Nanobody mutations at the surface of a DinB superfamily protein

The binder, a nanobody, covers a patch of helices and loops on a DinB superfamily protein from Planctomycetia. This surface mixes glutamates and an arginine with serines, prolines and other nonpolar residues.

Target sequence: MSWNSQQFILEDLNLVHRYTLDMLSHVEDGLWFKQPQPGINTIAWQVGHIALVRYRLCLGLVRGESAGDSQLLPIAEYSRMFGKGSMPAKDPVAEYPSAGELRESLLAVHRQVMEEVPQLAESVLAEPCNITHPLFSTKGQAMRFCSKHEMLHVGQIGLLRRLLHCEIIR

Starting binder sequence: QVQLVESGGGLVQAGGSLRLSCAASGFENPIYRMAWYRQAPGKEREWVAAIEVRNGGTKYADSVKGRFTISRDNAKNTVYLQMNSLKPEDTAVYYCYVASDNSYWGQGTQVTVSA

Predicted structure:
């Protein structure tokens, strides 16, 4: 087997996606919206954030937004609710999408990334991002960062599960 | 131009029913969620009910469960709130909300429930 940049990126994204799903497993939907204490982001926020950031780093940043992307997730709504610097909702049950809707967005974005990333030429991965970021400068680096970023949030979900008295998985 | 046109408000006696409508037009981007909020005098605006477009899922505030029903006409981009067994504490201005490329709010329709 020969390894190229796309294959390493895809394996890391798949690995972390499985960890995210494992951390969400057996969590009752209602618990997704419970704050263990005031000001702490919920599991629902973590899922929305993960979906949004994967869309941005692996699709939007790479090839630009396209009209079909709105079928993956409500991009503008997720940006407002789950983007960097967003405040925890006062009433997550009222303000956030349902657990089912969040799960659907998470899965839809991952499926689309698994379809598009293998088709990218190596030269695209070397192209500069159209944004300034302290941790990456090329599209390939942004995609590699995406799996690391998601792993941080998997750890936060693990902590939230413990605070909410869910079964310990890892 | 995006427009949200609310209708169906009015005066009704306790125990009665009203049906609110909100016709959404001018949207070039997909609509993901439609909802109703309400604001009583001297109180903060509160969420009442929501319907998710992709999966049809509905949610209700505890205070209206079993009495109110949210529904949507997919062909017309119109959301409804059927309000049954109305109580004086349901008196408020009811606002239509639409999540799309941004958050959009209607101007509100008054619902008054007399004892």
């Amino acid at each position: 087997m020969s390894w190229n940049s796309q294959q390493f990126i895809l394996e890391d994204l798949n690995l972390v996606h499985r960890y995210t799903l494992d951390m969400l497993s057996h969590v009752e939907d209602g618990l997704w919206f419970k704050q263990p204490q005031p000001g702490i982001n919920t599991i629902a926020w973590q899922v929305g954030h993960i979906a949004l950031v994967r869309y941005r780093l692996c699709l939007g940043l790479v090839r630009g937004e396209s009209a079909g992307d709105s079928q993956l997730l409500p991009i503008a709504e997720y940006s407002r609710m789950f983007g960097k610097g967003s405040m925890p909702a006062k009433d997550p049950v009222a303000e956030y999408p349902s657990a089912g809707e969040l799960r659907e967005s998470l899965l839809a974005v991952h499926r689309q990334v698994m379809e598009e990333v293998p088709q990218l030429a190596e030269s695209v991965l070397a192209e500069p991002c159209n944004i300034t970021h302290p941790l990456f400068s090329t599209k390939g680096q942004a995609m590699r960062f995406c799996s690391k970023h998601e792993m941080l949030h998997v750890g936060q979900i693990g902590l939230l599960r413990r605070l909410l008295h869910c079964e310990i998985i890892r | 131009q995006v427009q949200l046109v609310e209708s169906g408000g009015g005066l009704v006696q306790a125990g009665g029913s009203l049906r609110l409508s909100c016709a959404a037009s001018g949207f070039e981007n997909p609509i993901y969620r439609m909802a109703w909020y309400r604001q009583a005098p001297g109180k903060e605006r509160e969420w009442v009910a929501a319907i998710e477009v992709r999966n049809g899922g509905t949610k209700y505030a505890d205070s209206v469960k079993g009495r109110f029903t949210i529904s949507r006409d997919n062909a017309k981009n119109t959301v409804y709130l059927q309000m049954n067994s109305l109580k004086p504490e349901d008196t408020a201005v009811y606002y239509c909300y639409v999540a799309s490329d941004n958050s959009y709010w209607g101007q509100g329709t008054q619902v008054t429930v007399s004892a």

All structures and effects described here are model predictions, plausible but not verified by measurement. Residues are numbered sequentially along each chain, not by an antibody scheme. Every mutation is in the binder, and each variant is compared with the parent sequence, the best design up to that point.

1. Gly57 to Tyr changes a CDR2 residue that has no persistent contact with the target. The mutation is predicted to stabilize the complex. The new ring rests against target Ser98, probably adding contact surface that glycine cannot offer. Tyr57 enters the parent sequence.

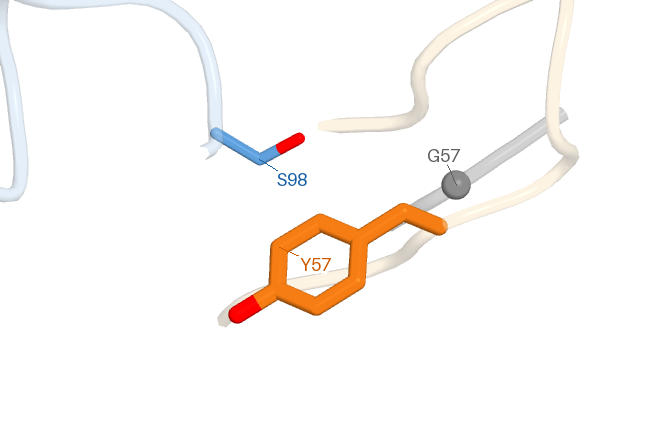
Gly57 to Tyr is shown with the old residue in gray, the new side chain in orange and target Ser98 in blue. Here and below, any dashes link polar atoms that lie close in one sampled model; the discussion ignores those that don't recur across predictions.

2. Tyr32 to Asn, Asn55 to Asp, Tyr57 to Arg and Asp101 to Glu are made together. In CDR1, Tyr32 hydrogen-bonds to the backbone of target Ser70 and Leu73 and lies against Leu73 and Pro74. Tyr57 meets target Ser98, while Asn55 and Asp101 only graze the surface. The set is computed to be strongly unfavorable and is dropped. No reliable binding arrangement emerges, and the damage cannot be assigned to one mutation.

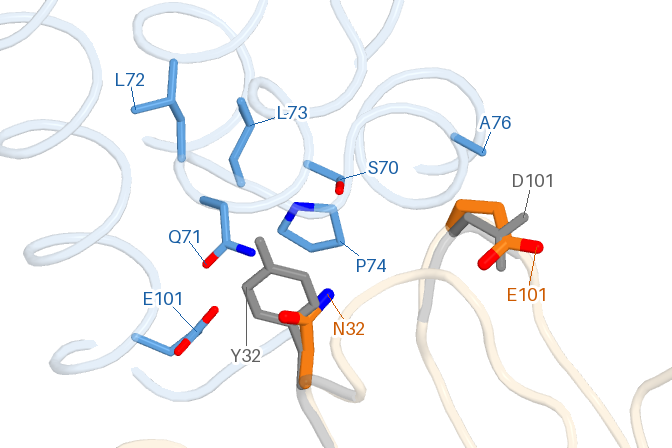
Tyr32 to Asn and Asp101 to Glu are overlaid on the parent pose near target Ser70, Leu73, Pro74 and Ala76.

3. Arg33 to Lys alters a CDR1 residue that forms a salt bridge with target Glu77, and Asp101 to Pro alters a CDR3 residue that brushes target Ala76 and Glu77. The pair is predicted to destabilize the complex greatly, so the parent sequence stands. The binder's placement becomes uncertain. Lysine may reach Glu77 less well, or proline may distort the loop.

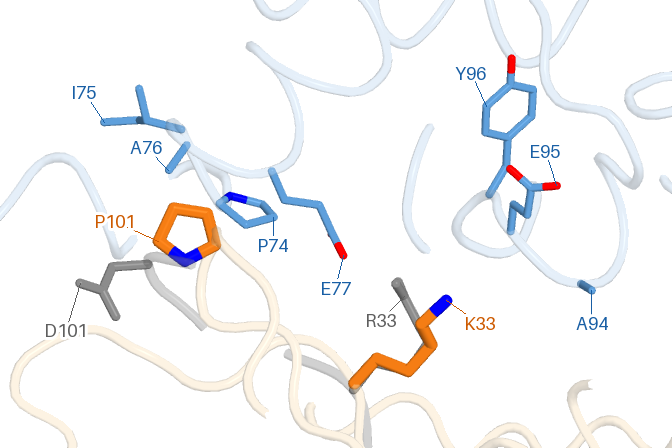
Arg33 to Lys and Asp101 to Pro are overlaid on the parent pose near target Ala76, Glu77 and Ala94.

4. Arg54 to Ile replaces a CDR2 side chain that pairs with target Glu101 and hydrogen-bonds to Ser105 and the Leu72 backbone. It is computed to be highly unfavorable and is not kept. No dependable pose remains, suggesting that this parent sequence relies on polar links that isoleucine cannot make.

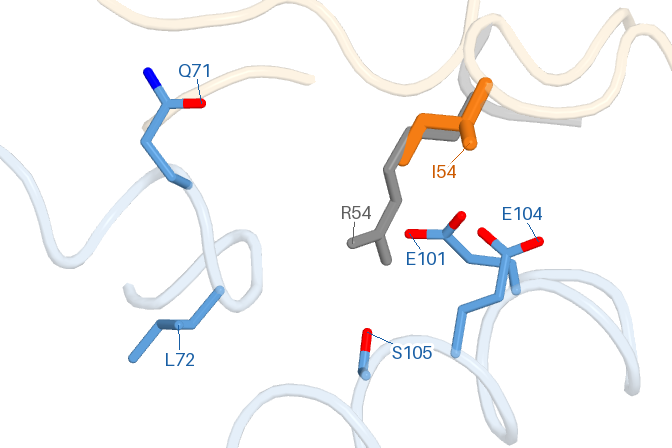
Arg54 to Ile is overlaid on the parent pose near target Leu72, Glu101 and Ser105.

5. Tyr32 to Trp is combined with Glu52 to Ile. Tyr32 holds target Ser70, Leu73 and Pro74, while Glu52 in CDR2 hydrogen-bonds to the side chain and backbone of target Ser98 and sits against the like-charged Glu101. A large destabilization is predicted, and the variant is set aside. Its binding geometry is unresolved. Losing either the tyrosine hydroxyl or the glutamate's hydrogen bonds could be responsible.

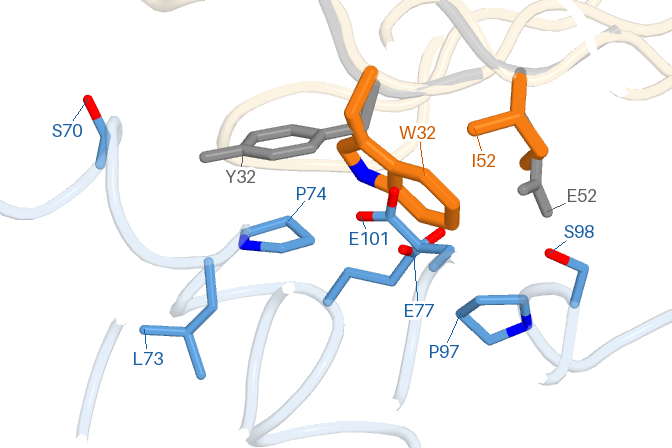
Tyr32 to Trp and Glu52 to Ile are overlaid on the parent pose near target Leu73, Pro74, Ser98 and Glu101.

6. Tyr32 to Val, made alone, changes the residue bonded to the backbone of target Ser70 and Leu73. The mutation is computed to be unfavorable, and tyrosine stays. Valine retains only the packing against target Pro74, presumably because it is short and has no hydroxyl. Elsewhere, binder Arg54 gains contact with target Glu104, and binder Trp47 loses contact with target Val93.

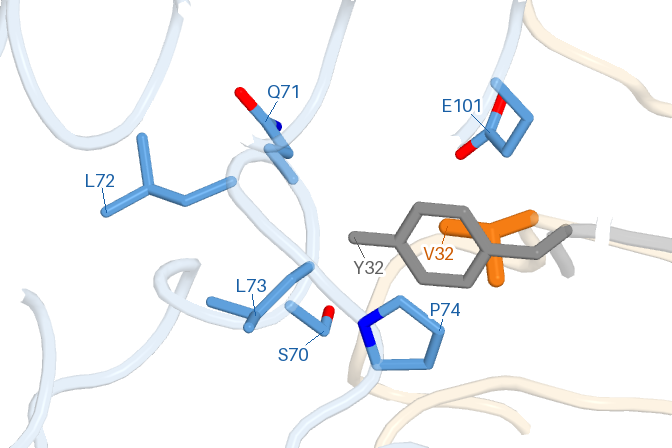
Tyr32 to Val is shown with target Ser70, Leu73 and Pro74.

7. Lys59 to Asp reverses the charge of a framework residue that hydrogen-bonds to the backbone of target Val93 and Tyr96. This is predicted to destabilize the complex severely, and lysine is retained. The binder has no well-defined position, plausibly because the short, negative aspartate cannot donate hydrogen bonds to backbone carbonyls.

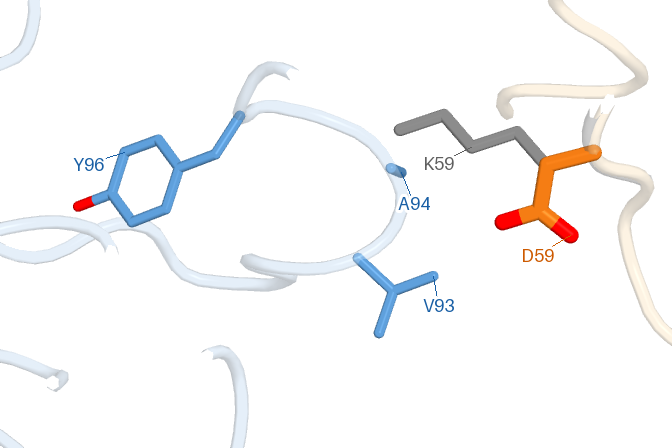
Lys59 to Asp is overlaid on the parent pose near target Val93, Ala94 and Tyr96.

8. Glu52 to Val exchanges the acid that bonds to target Ser98 and lies beside Glu101. The computed effect is strongly unfavorable, leaving the parent sequence unchanged. No trustworthy pose is found. Valine removes the charge repulsion, but the loss of hydrogen bonding at this polar spot probably costs more.

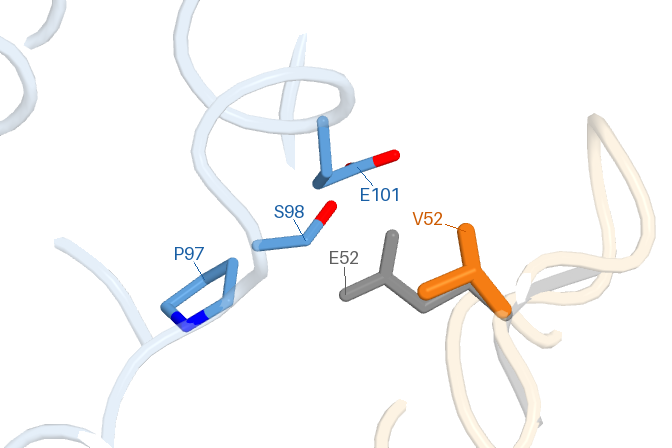
Glu52 to Val is overlaid on the parent pose near target Pro97, Ser98 and Glu101.

9. Tyr32 to Arg, Arg33 to Lys, Tyr57 to Met and Ala99 to Ser come together. Tyr32 engages target Ser70, Leu73 and Pro74, Tyr57 meets Ser98, and Arg33 pairs with Glu77, which Ala99 skims. The combination is predicted to destabilize the complex greatly and is discarded. With no credible pose and several contacts altered at once, the cause remains open.

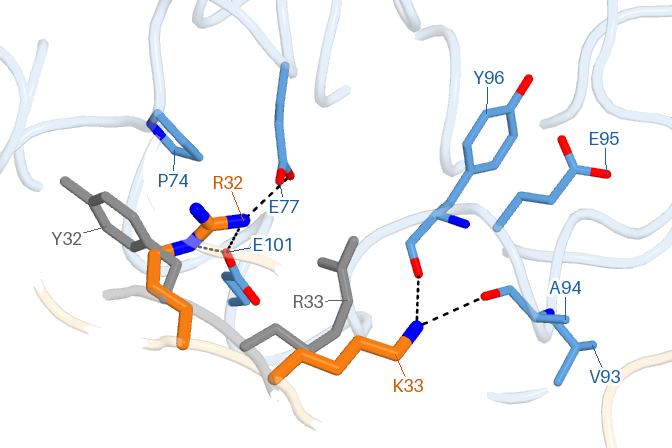
Tyr32 to Arg and Arg33 to Lys are shown with target Pro74, Glu77 and Glu101.

10. Glu52 to Ser and Val53 to Ser in CDR2 accompany Ala99 to Arg and Ser100 to Leu in CDR3. Glu52 bonds to target Ser98 beside Glu101, Val53 has no lasting contact, and Ala99 and Ser100 lightly touch target Glu77 and Pro74, respectively. The set is computed to be favorable, and all four mutations are carried forward. The binder shifts, and Ser52 hydrogen-bonds to target Glu101 while Ser53 stays unengaged. The Leu100 backbone bonds to target Arg80, against which Arg99 packs despite their like charges. Binder Tyr32 gains packing and a hydrogen bond with Glu101, Arg33 trades its Glu77 salt bridge for a bond to the target Ala94 backbone, and Tyr57 leaves Ser98. Replacing repulsion from Glu101 with a hydrogen bond may help, although no mutation is isolated.

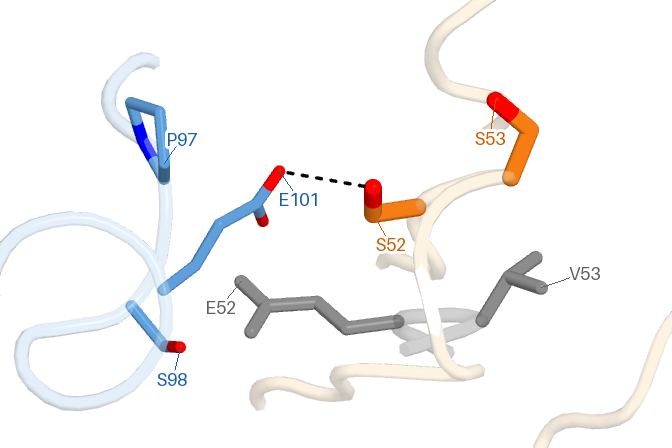
Glu52 to Ser and Val53 to Ser are shown with target Pro97, Ser98 and Glu101.

11. Asn29 to Phe changes a CDR1 residue with no stable target contact. It is predicted to stabilize the complex and joins the parent sequence. Phe29 makes no steady contact either. Binder Arg54 gains packing against target Glu101, while Tyr32 loses its contacts with target Pro74 and Glu101. These changes do not explain the improvement.

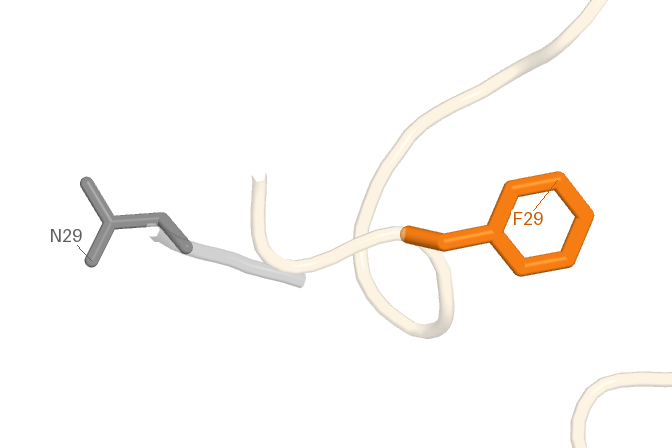
Asn29 to Phe is shown with the old binder overlaid on the new pose and no target residue near enough to draw.

12. Tyr32 to Val is paired with Tyr57 to Arg. By now Tyr32 only grazes target Ala76 and Glu77, whereas Tyr57 lies across target Gly100, Glu101 and Glu104. The pair is computed to be highly unfavorable and is rejected. The binder cannot be placed with confidence. Arginine may be a poor substitute for the ring despite the nearby acids, but Val32 could also contribute.

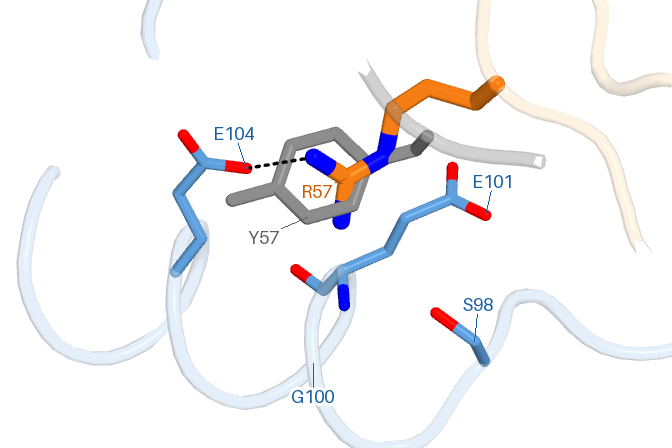
Tyr57 to Arg is shown with target Ser98, Gly100, Glu101 and Glu104.

13. Ile31 to Phe, Tyr32 to Trp, Ser52 to Arg and Tyr57 to Asn are introduced together. Ile31 and Tyr32 brush target Glu77, Ser52 bonds to Glu101, and Tyr57 covers the helix around Glu101. The variant is predicted to destabilize the complex severely and is not adopted. It yields no convincing pose. Crowding by larger side chains and loss of the Tyr57 ring are both possible causes.

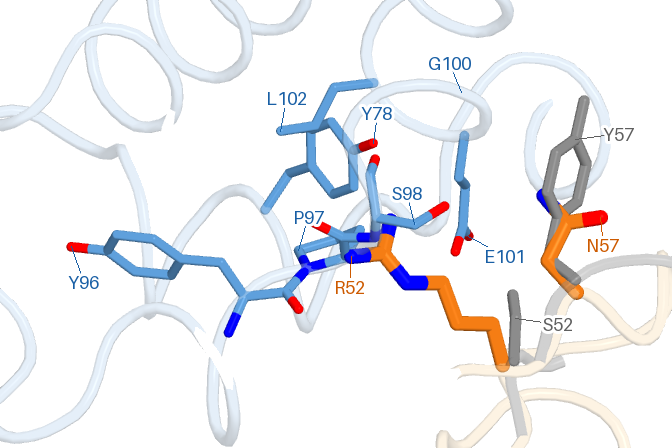
Ser52 to Arg and Tyr57 to Asn are overlaid on the parent pose near target Pro97, Ser98, Gly100 and Glu101.

14. Arg54 to Val, Gly56 to Ser, Tyr57 to Ala and Ser103 to Lys are combined. Arg54 hydrogen-bonds to target Ser105 and the Gln71 backbone and leans on Pro74 and Glu101. Tyr57 covers target Gly100, Glu101 and Glu104, while Gly56 and Ser103 lack steady contacts. The result is computed to be unfavorable, and the parent sequence remains. Val54 settles against target Leu73 and Pro74, Ala57 reaches only Glu101, and Ser56 and Lys103 stay unengaged. Reduced packing at position 57 may account for part of the loss.

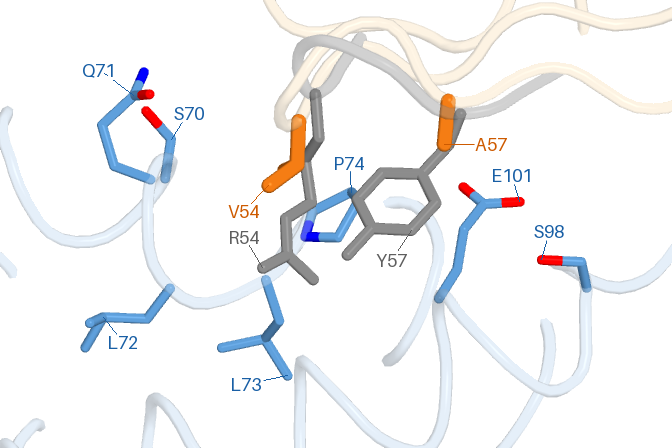
Arg54 to Val and Tyr57 to Ala are shown with target Leu73, Pro74 and Glu101.

15. Tyr57 to Gly restores the starting residue at the position facing target Gly100, Glu101 and Glu104. A large destabilization of the complex is predicted, so Tyr57 is kept. Glycine scarcely reaches Glu101, and binder Arg54 loses its packing against target Pro74 and Glu101, although Lys59 gains packing against target Val93. The ring appears both to cover the helix and to support neighboring contacts.

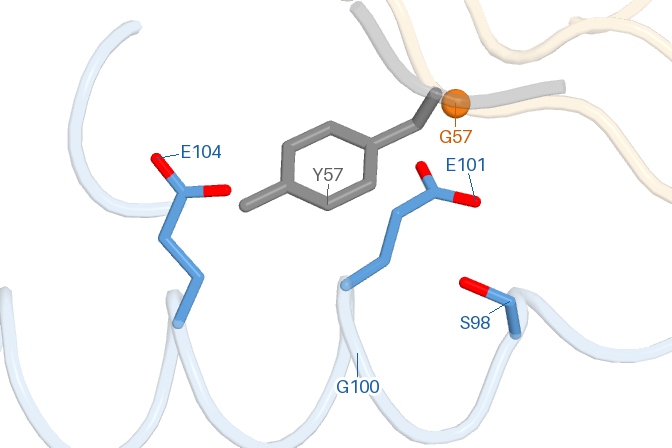
Tyr57 to Gly is shown with target Ser98, Gly100, Glu101 and Glu104.

16. Ile31 to Leu is made with Arg54 to Ile. Ile31 skims target Glu77, and Arg54 contacts target Gln71, Pro74, Glu101 and Ser105. The pair is predicted to stabilize the complex, and both mutations are kept. Leu31 only brushes target Ser70 and Glu77, while Ile54 nestles against the nonpolar Leu73 and Pro74. Ile54 is computed to be highly unfavorable in variant 4, so the intervening mutations and shifted pose may let hydrophobic packing replace arginine's polar links. A contribution from Leu31 cannot be excluded.

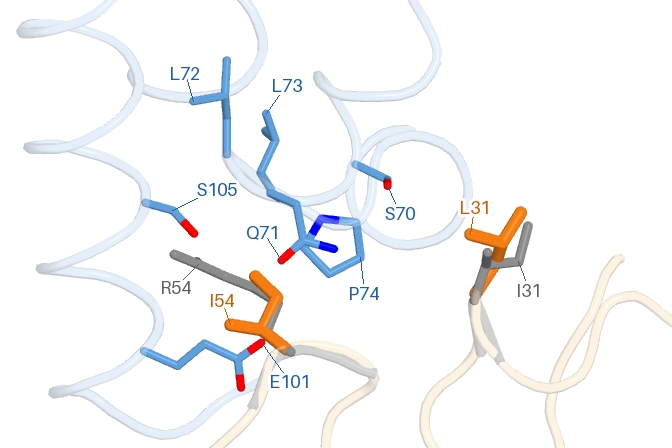
Arg54 to Ile and Ile31 to Leu are shown with target Ser70, Leu73, Pro74 and Glu101.

Variant 16 is the best design overall and is computed to be far more favorable than the start. It carries Phe29, Leu31, Ser52, Ser53, Ile54, Tyr57, Arg99 and Leu100, and its interface is predicted with confidence.

Final binder sequence: QVQLVESGGGLVQAGGSLRLSCAASGFEFPLYRMAWYRQAPGKEREWVAAISSINGYTKYADSVKGRFTISRDNAKNTVYLQMNSLKPEDTAVYYCYVRLDNSYWGQGTQVTVSA

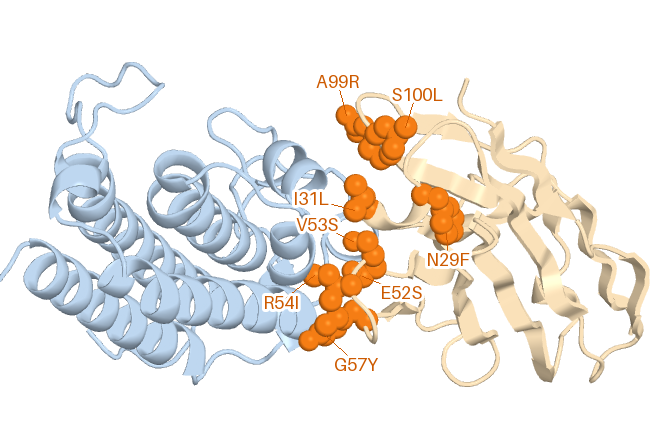
The whole final complex is shown with the target in pale blue, the binder in pale orange and the side chains that differ from the start as orange spheres.

Against this target, the predictions favor a binder that surrounds target Glu101 with compatible partners. In the final design, the small polar Ser52 hydrogen-bonds to it, and the aromatic Tyr57 covers it along with Gly100 and Glu104. Binder Arg33 forms salt bridges with both Glu101 and Glu77 and rests on target Pro97. A long hydrogen-bond donor, Lys59, holds the backbone of target Val93 and Tyr96, while binder Trp47 lies against Ala94. In CDR3, Arg99 and the Leu100 backbone engage target Arg80. Hydrophobic Ile54 suits target Leu73 and Pro74, though it is favored only alongside the other retained mutations, and Phe29 helps without an evident contact.

The predictions disfavor glycine in place of Tyr57, aspartate at position 59, nonpolar branched side chains at position 52 and, at least in the earlier pose, valine at position 32. They also suggest that a mutation rejected in one pose is worth testing again once the binder has shifted.